Side-chain replacements in a nanobody against an archaeal Holliday junction resolvase

The target, an archaeal Holliday junction resolvase or one domain of it: MNSRQRGRTTEKKAERELIADGWTVYLVPPSKQWQRSQDIFNIFDLFTVRRGKFRLVQIKTNNLPNLQPFKEFWQENICPNLSVEVWIFYTKGKSKKYKGWRKIVI

The starting binder, a nanobody: QVQLVESGGGLVQSGDSLRLSCTASGRTLSLLDMGWYRQAPGKRRELVADIFTDGTADYADSVKGRFTISRDNTKDTVYLQMNSLKPEDTAVYYCNALDDYRRKQYWGKGTQVTVSS

The site lay mainly on a helical stretch of the target, where positively charged Arg8, Lys12, Lys13 and Arg16 sat near acidic Glu15 and Asp21 and hydrophobic Ile19. Residues are numbered sequentially along each chain, not by an antibody scheme. All structures and changes in binding described here were predicted, not measured.

Each candidate was made from the template, the best design so far, and compared with it. Replacements were carried forward only where stated.

1. The first candidate had tyrosine in place of Asp33, a CDR1 residue that formed a salt bridge with target Lys12 and a backbone hydrogen bond to target Arg16. Following this replacement, the target was predicted to be bound less well than by the template. No reliable pose emerged, but losing the charge pair was a likely cause.

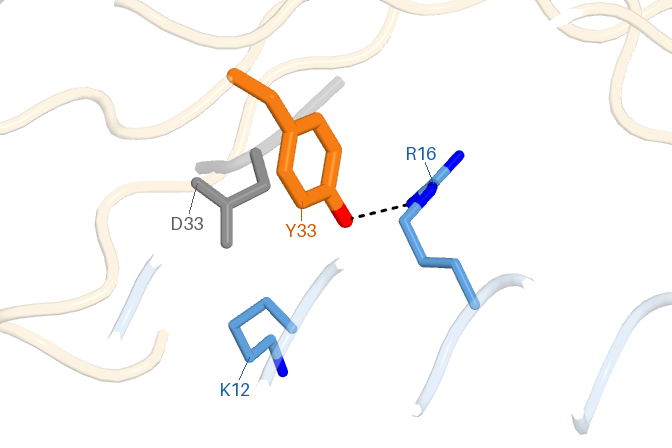
Tyrosine (orange) in place of Asp33 (gray), with target Lys12 and Arg16 in blue. Throughout, dashed lines are the polar contacts of just the one model drawn; the text goes by what most predictions agree on, which may be fewer bonds.

2. Glycine went in place of Asp33, removing the side chain that paired with target Lys12. Binding was expected to decrease relative to the template. The new contacts were uncertain, but similar results with a large residue and a tiny one suggested that the missing carboxylate mattered more than size.

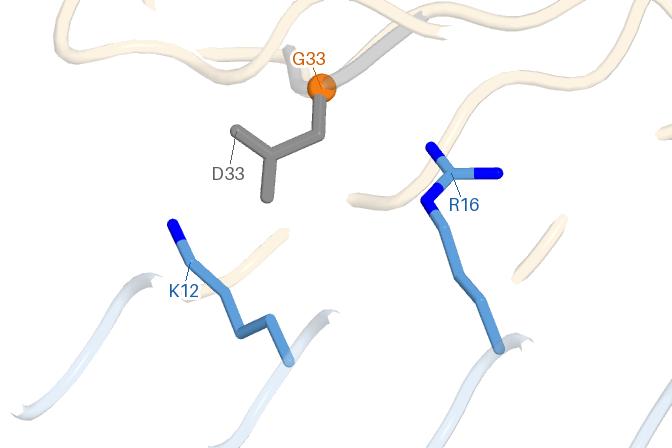
Glycine in place of Asp33, overlaid on the template with target Lys12 and Arg16.

3. Leucine in place of Gly35 in CDR1 came with phenylalanine in place of Leu98 in CDR3. Both original residues grazed target Arg16, and the leucine also brushed target Lys12 and Glu15. The predicted outcome was a less stable complex. Its geometry was unclear; either larger side chain might have caused crowding.

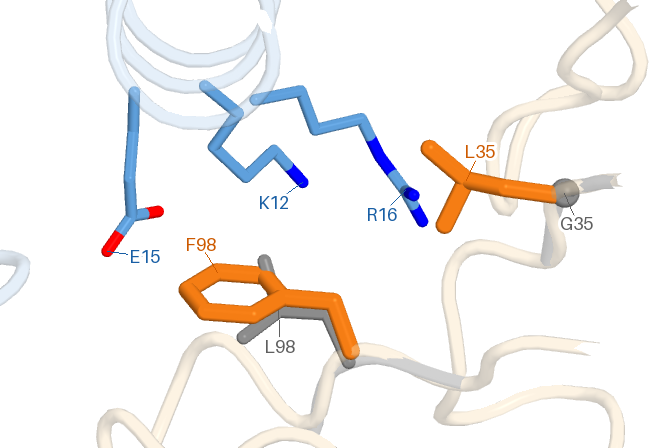
Leucine and phenylalanine in place of Gly35 and Leu98, overlaid on the template with target Lys12, Glu15 and Arg16.

4. Serine went in place of Asp100 in CDR3, which formed salt bridges with target Arg8 and Lys12 and rested against target Pro30. With serine, the modelled binder held the target less firmly. It could not be placed with confidence, but a neutral hydroxyl was probably a poor substitute for a charge serving two basic partners.

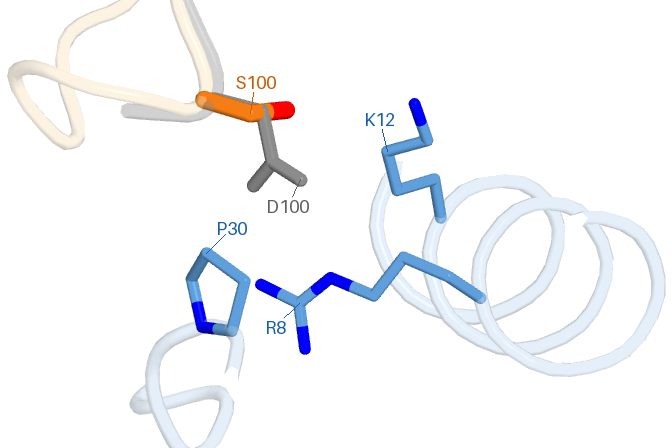
Serine in place of Asp100, overlaid on the template with target Arg8, Lys12 and Pro30.

5. CDR2 received serine in place of Asp50, which formed a salt bridge with target Arg16, and valine in place of Asp54, which touched target Met1 and hydrogen-bonded to target Thr9. The target was predicted to be bound better, and this candidate became the template. Binder Ser50 only grazed target Arg16, while Val54 lay against target Met1 and Gln5. In the binder's framework, Tyr37 and Trp107 now met target Ile19, and Arg45 hydrogen-bonded to that residue's backbone. Added nonpolar contact may have outweighed the lost polar bonds, though neither replacement was tested alone.

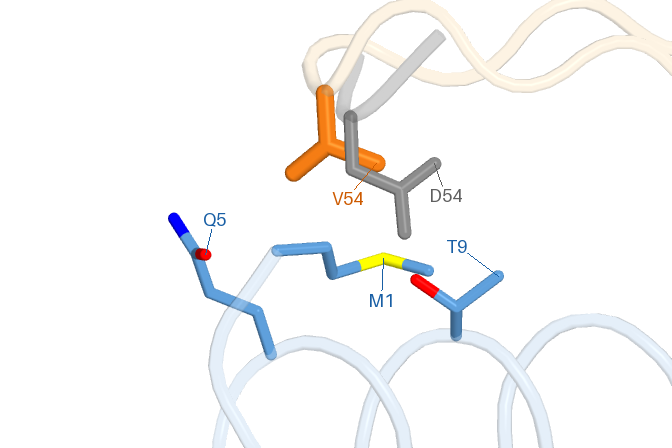
Valine in place of Asp54, with target Met1, Gln5 and Thr9.

6. Methionine in place of Gly35 was paired with arginine in place of Thr56 in CDR2. The old residues lightly touched target Arg16 and Met1, respectively. Binding was expected to fall sharply. With no dependable structure, crowding at position 35 and extra positive charge near a basic site were both plausible causes.

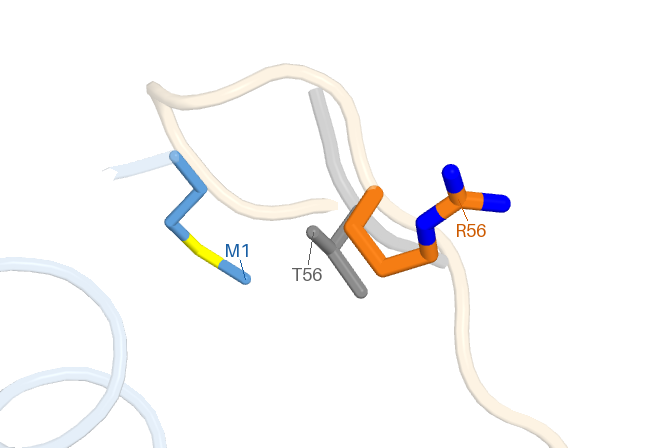
Arginine in place of Thr56, overlaid on the template with target Met1.

7. Glutamate went in place of Phe52, whose ring in CDR2 lay across target Thr9, Lys12, Lys13 and Arg16. The computed outcome was a greatly destabilized complex, with no clear pose. Lysine and arginine have long hydrocarbon stems, and covering them with a ring probably offered more here than an opposite charge did.

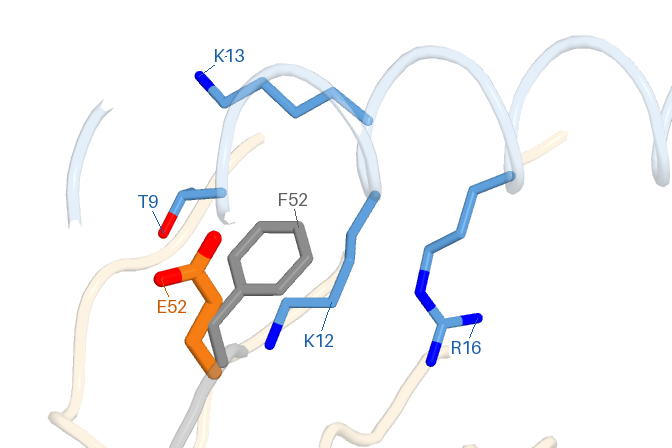
Glutamate in place of Phe52, overlaid on the template with target Thr9, Lys12, Lys13 and Arg16.

8. This candidate had serine in place of Asp33, the partner of target Lys12, and isoleucine in place of Met34, which skimmed target Arg16. The binder was predicted to hold the target far less firmly. Its contacts were unresolved. The result fitted a need for charge at position 33, although isoleucine may have contributed.

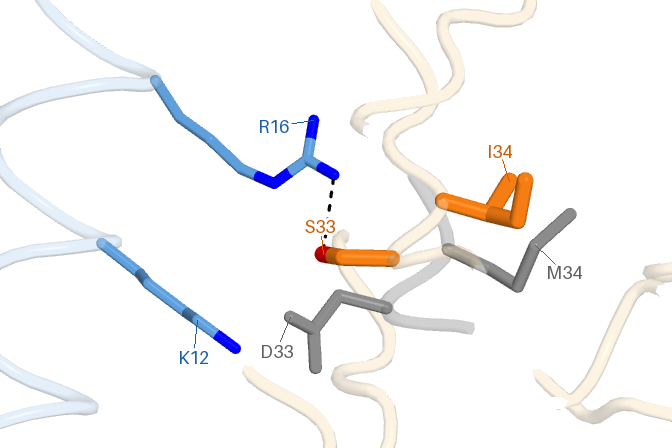
Serine and isoleucine in place of Asp33 and Met34, with target Lys12 and Arg16.

9. Phenylalanine alone went in place of Leu98, which in this template brushed target Glu15 and Arg16. Following the replacement, the target was predicted to be bound less well. The ring made the same faint contacts, while binder Tyr37 and Arg45 lost hold of target Ile19, and binder Asp100 lost its salt bridge to target Lys12. The extra bulk may have shifted the whole binder.

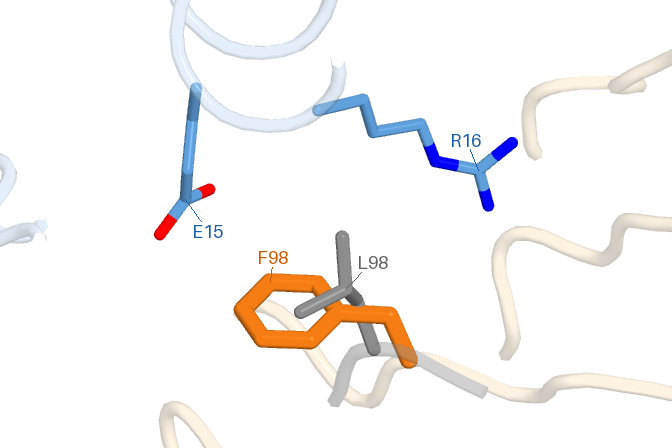
Phenylalanine in place of Leu98, with target Glu15 and Arg16.

10. Proline went in place of Asp100, the partner of target Arg8 and Lys12. Binding was expected to drop far below the template's. No trustworthy pose was found; proline removed the charge and may also have distorted CDR3 by restricting its backbone.

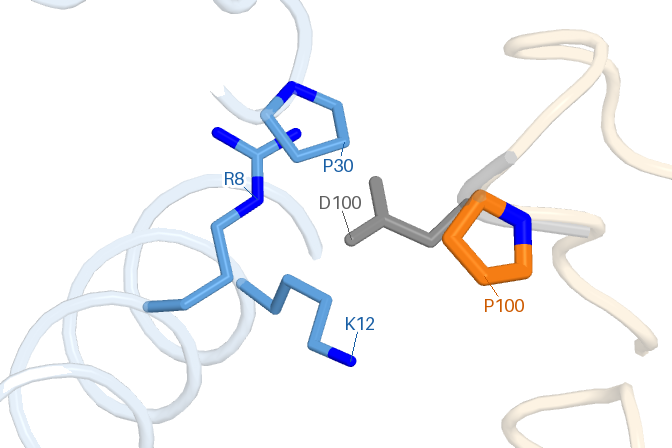
Proline in place of Asp100, overlaid on the template with target Arg8, Lys12 and Pro30.

11. Tyrosine in place of Asp100 put an aromatic ring where the acid had met target Arg8, Lys12 and Pro30. This was predicted to destabilize the complex severely. The ring's position was uncertain, but any packing it offered apparently could not repay the lost salt bridges.

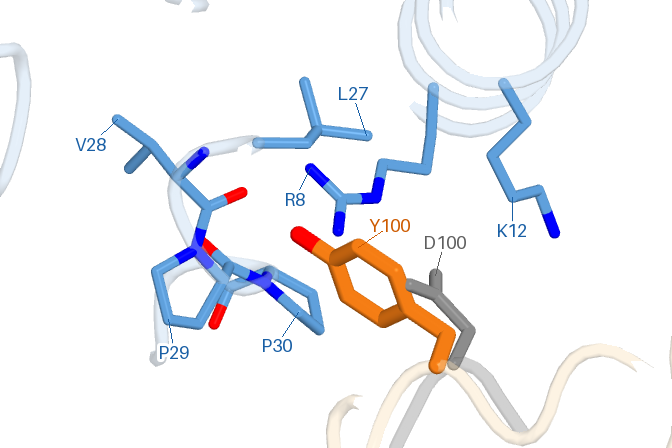
Tyrosine in place of Asp100, overlaid on the template with target Arg8, Lys12 and Leu27 through Pro30.

12. Tyrosine went in place of Val54, which rested against target Met1 and Gln5. With tyrosine, the modelled binder held the target much less firmly. No reliable contacts were available to explain this, though the ring may have been too large for the space beside the start of the target chain.

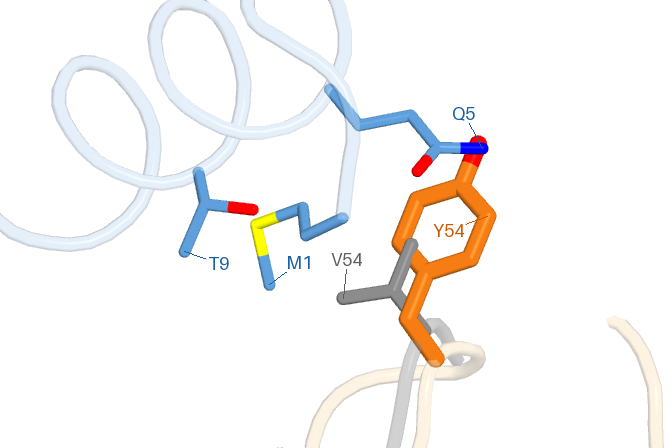
Tyrosine in place of Val54, with target Met1, Gln5 and Thr9.

13. CDR3 received phenylalanine in place of Leu98, which grazed target Glu15 and Arg16, and aspartate in place of Gln105, which grazed target Ile19. The target was predicted to be bound far less well, in no definite arrangement. Phenylalanine alone had cost less, so a charge near the target's hydrophobic Ile19 may have added a penalty.

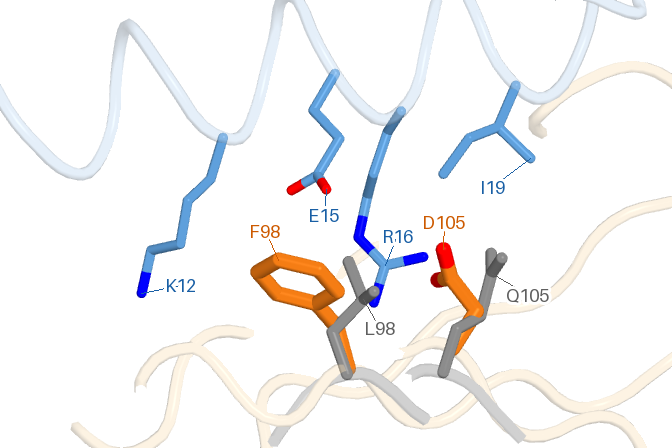
Phenylalanine and aspartate in place of Leu98 and Gln105, overlaid on the template with target Lys12, Glu15, Arg16 and Ile19.

14. Tyrosine in place of Asp33 and threonine in place of Asp100 changed both acids that paired with target Lys12. Binding was expected to decrease steeply. The pose was unreliable, but leaving that lysine without either partner was a likely cause.

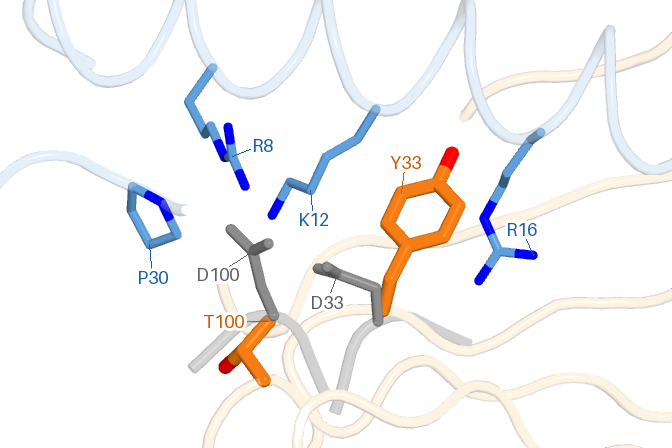
Tyrosine and threonine in place of Asp33 and Asp100, overlaid on the template with target Arg8, Lys12, Arg16 and Pro30.

15. Proline went in place of Ser50, which made only slight contact with target Arg16. The computed outcome was a much less stable complex of uncertain geometry. So faint a contact hardly explained this; proline, lacking a backbone amide hydrogen, may have disturbed the strand leading into CDR2.

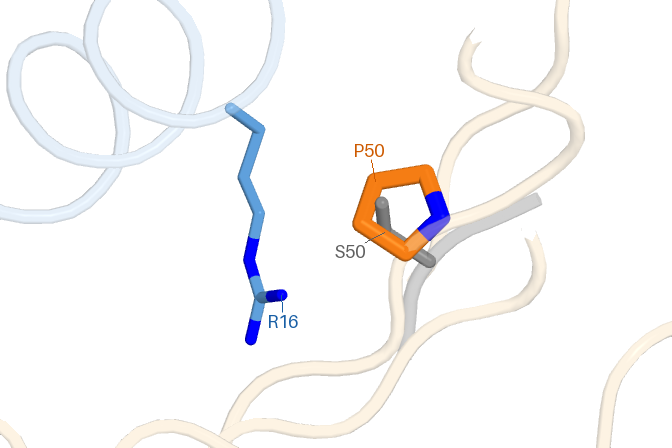
Proline in place of Ser50, with target Arg16.

16. Glutamate in place of Asp100 lengthened the acidic side chain facing target Arg8, Lys12 and Pro30 by one carbon. The binder was predicted to hold the target far less firmly, and no convincing pose emerged. Charge alone was evidently not enough: every replacement tried here fitted a need for aspartate's short reach as well.

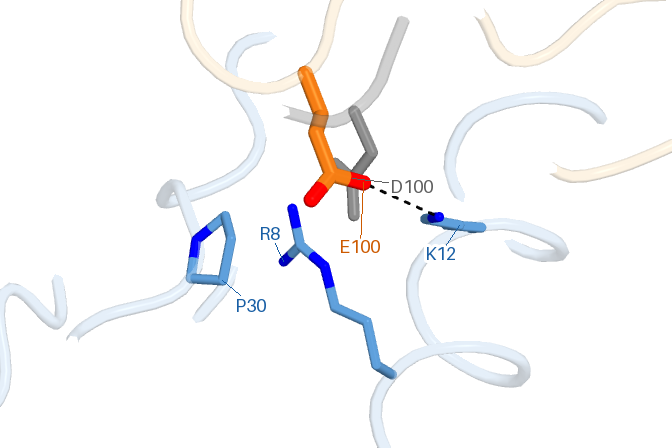
Glutamate in place of Asp100, with target Arg8, Lys12 and Pro30.

17. Alanine went in place of Met34, the CDR1 residue that skimmed target Arg16. Following this replacement, the target was predicted to be bound better, and the candidate became the template. Alanine itself made equally little contact. However, target Arg16 now lay against binder Ser50 and hydrogen-bonded to it, giving up hydrogen bonds to binder Tyr37 and the Asp33 backbone. The smaller residue probably acted indirectly, letting its neighbours resettle around the arginine.

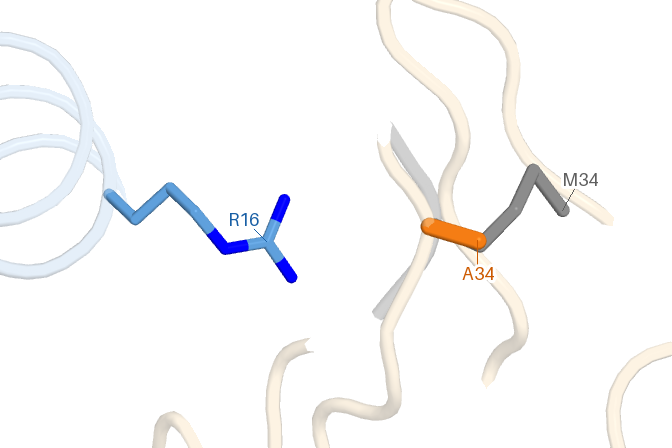
Alanine in place of Met34, with target Arg16.

18. Glutamate went in place of Tyr101, a CDR3 residue with no consistent target contact in the template. Binding was expected to increase, and the replacement was kept. Glutamate just reached target Pro30, while binder Arg44 exchanged packing and a hydrogen bond to the backbone of target Asp21 for a salt bridge with that residue. The local contact explained little; added negative charge may have suited the basic site.

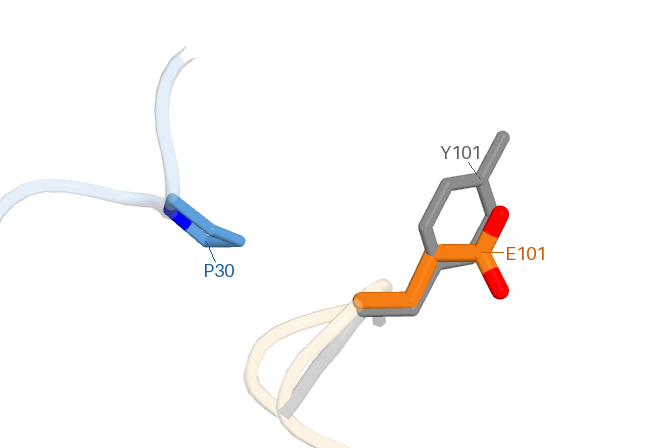
Glutamate in place of Tyr101, with target Pro30.

The best design overall carried alanine in place of Met34, serine in place of Asp50, valine in place of Asp54 and glutamate in place of Tyr101. It was predicted to bind far better than the starting nanobody, through a confidently modelled interface.

Its sequence: QVQLVESGGGLVQSGDSLRLSCTASGRTLSLLDAGWYRQAPGKRRELVASIFTVGTADYADSVKGRFTISRDNTKDTVYLQMNSLKPEDTAVYYCNALDDERRKQYWGKGTQVTVSS

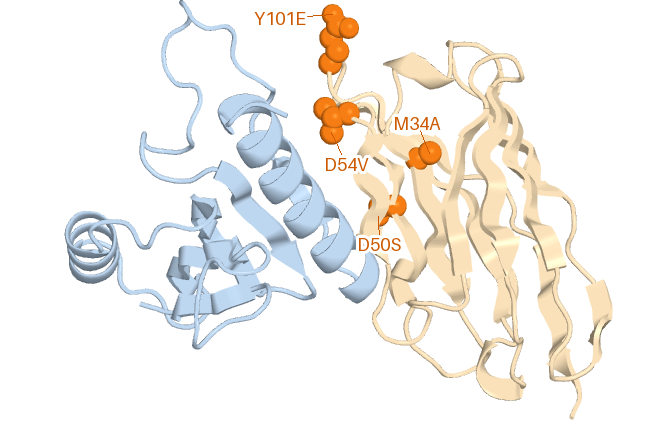
The final complex, with the target pale blue, the binder pale orange and side chains that differ from the start as orange spheres.

Against this target, the predictions favored a binder that met the basic helix with both short acids and an aromatic ring. Binder Asp33 paired with target Lys12, binder Asp100 with target Arg8 and Lys12, and binder Phe52 covered the adjoining helical surface. Polar Ser50 and Asn96 of the binder hydrogen-bonded to target Arg16, and its aromatic Tyr37 and Trp107 covered target Ile19. Binder Arg44 and Arg103 paired with target Asp21 and Glu15, respectively. Positions 37, 44, 96, 103 and 107 were never varied, so their roles rested on modelled contacts alone.

Around that core, the predictions favored small alanine at binder position 34, serine at 50 together with compact, nonpolar valine at 54, and glutamate at 101. They disfavored every replacement tried for Asp33, Phe52 or Asp100, even glutamate at 100, as well as large rings at 54 or 98 and proline at 50. Bulk at 35 also looked best avoided, though it was tested only alongside other replacements.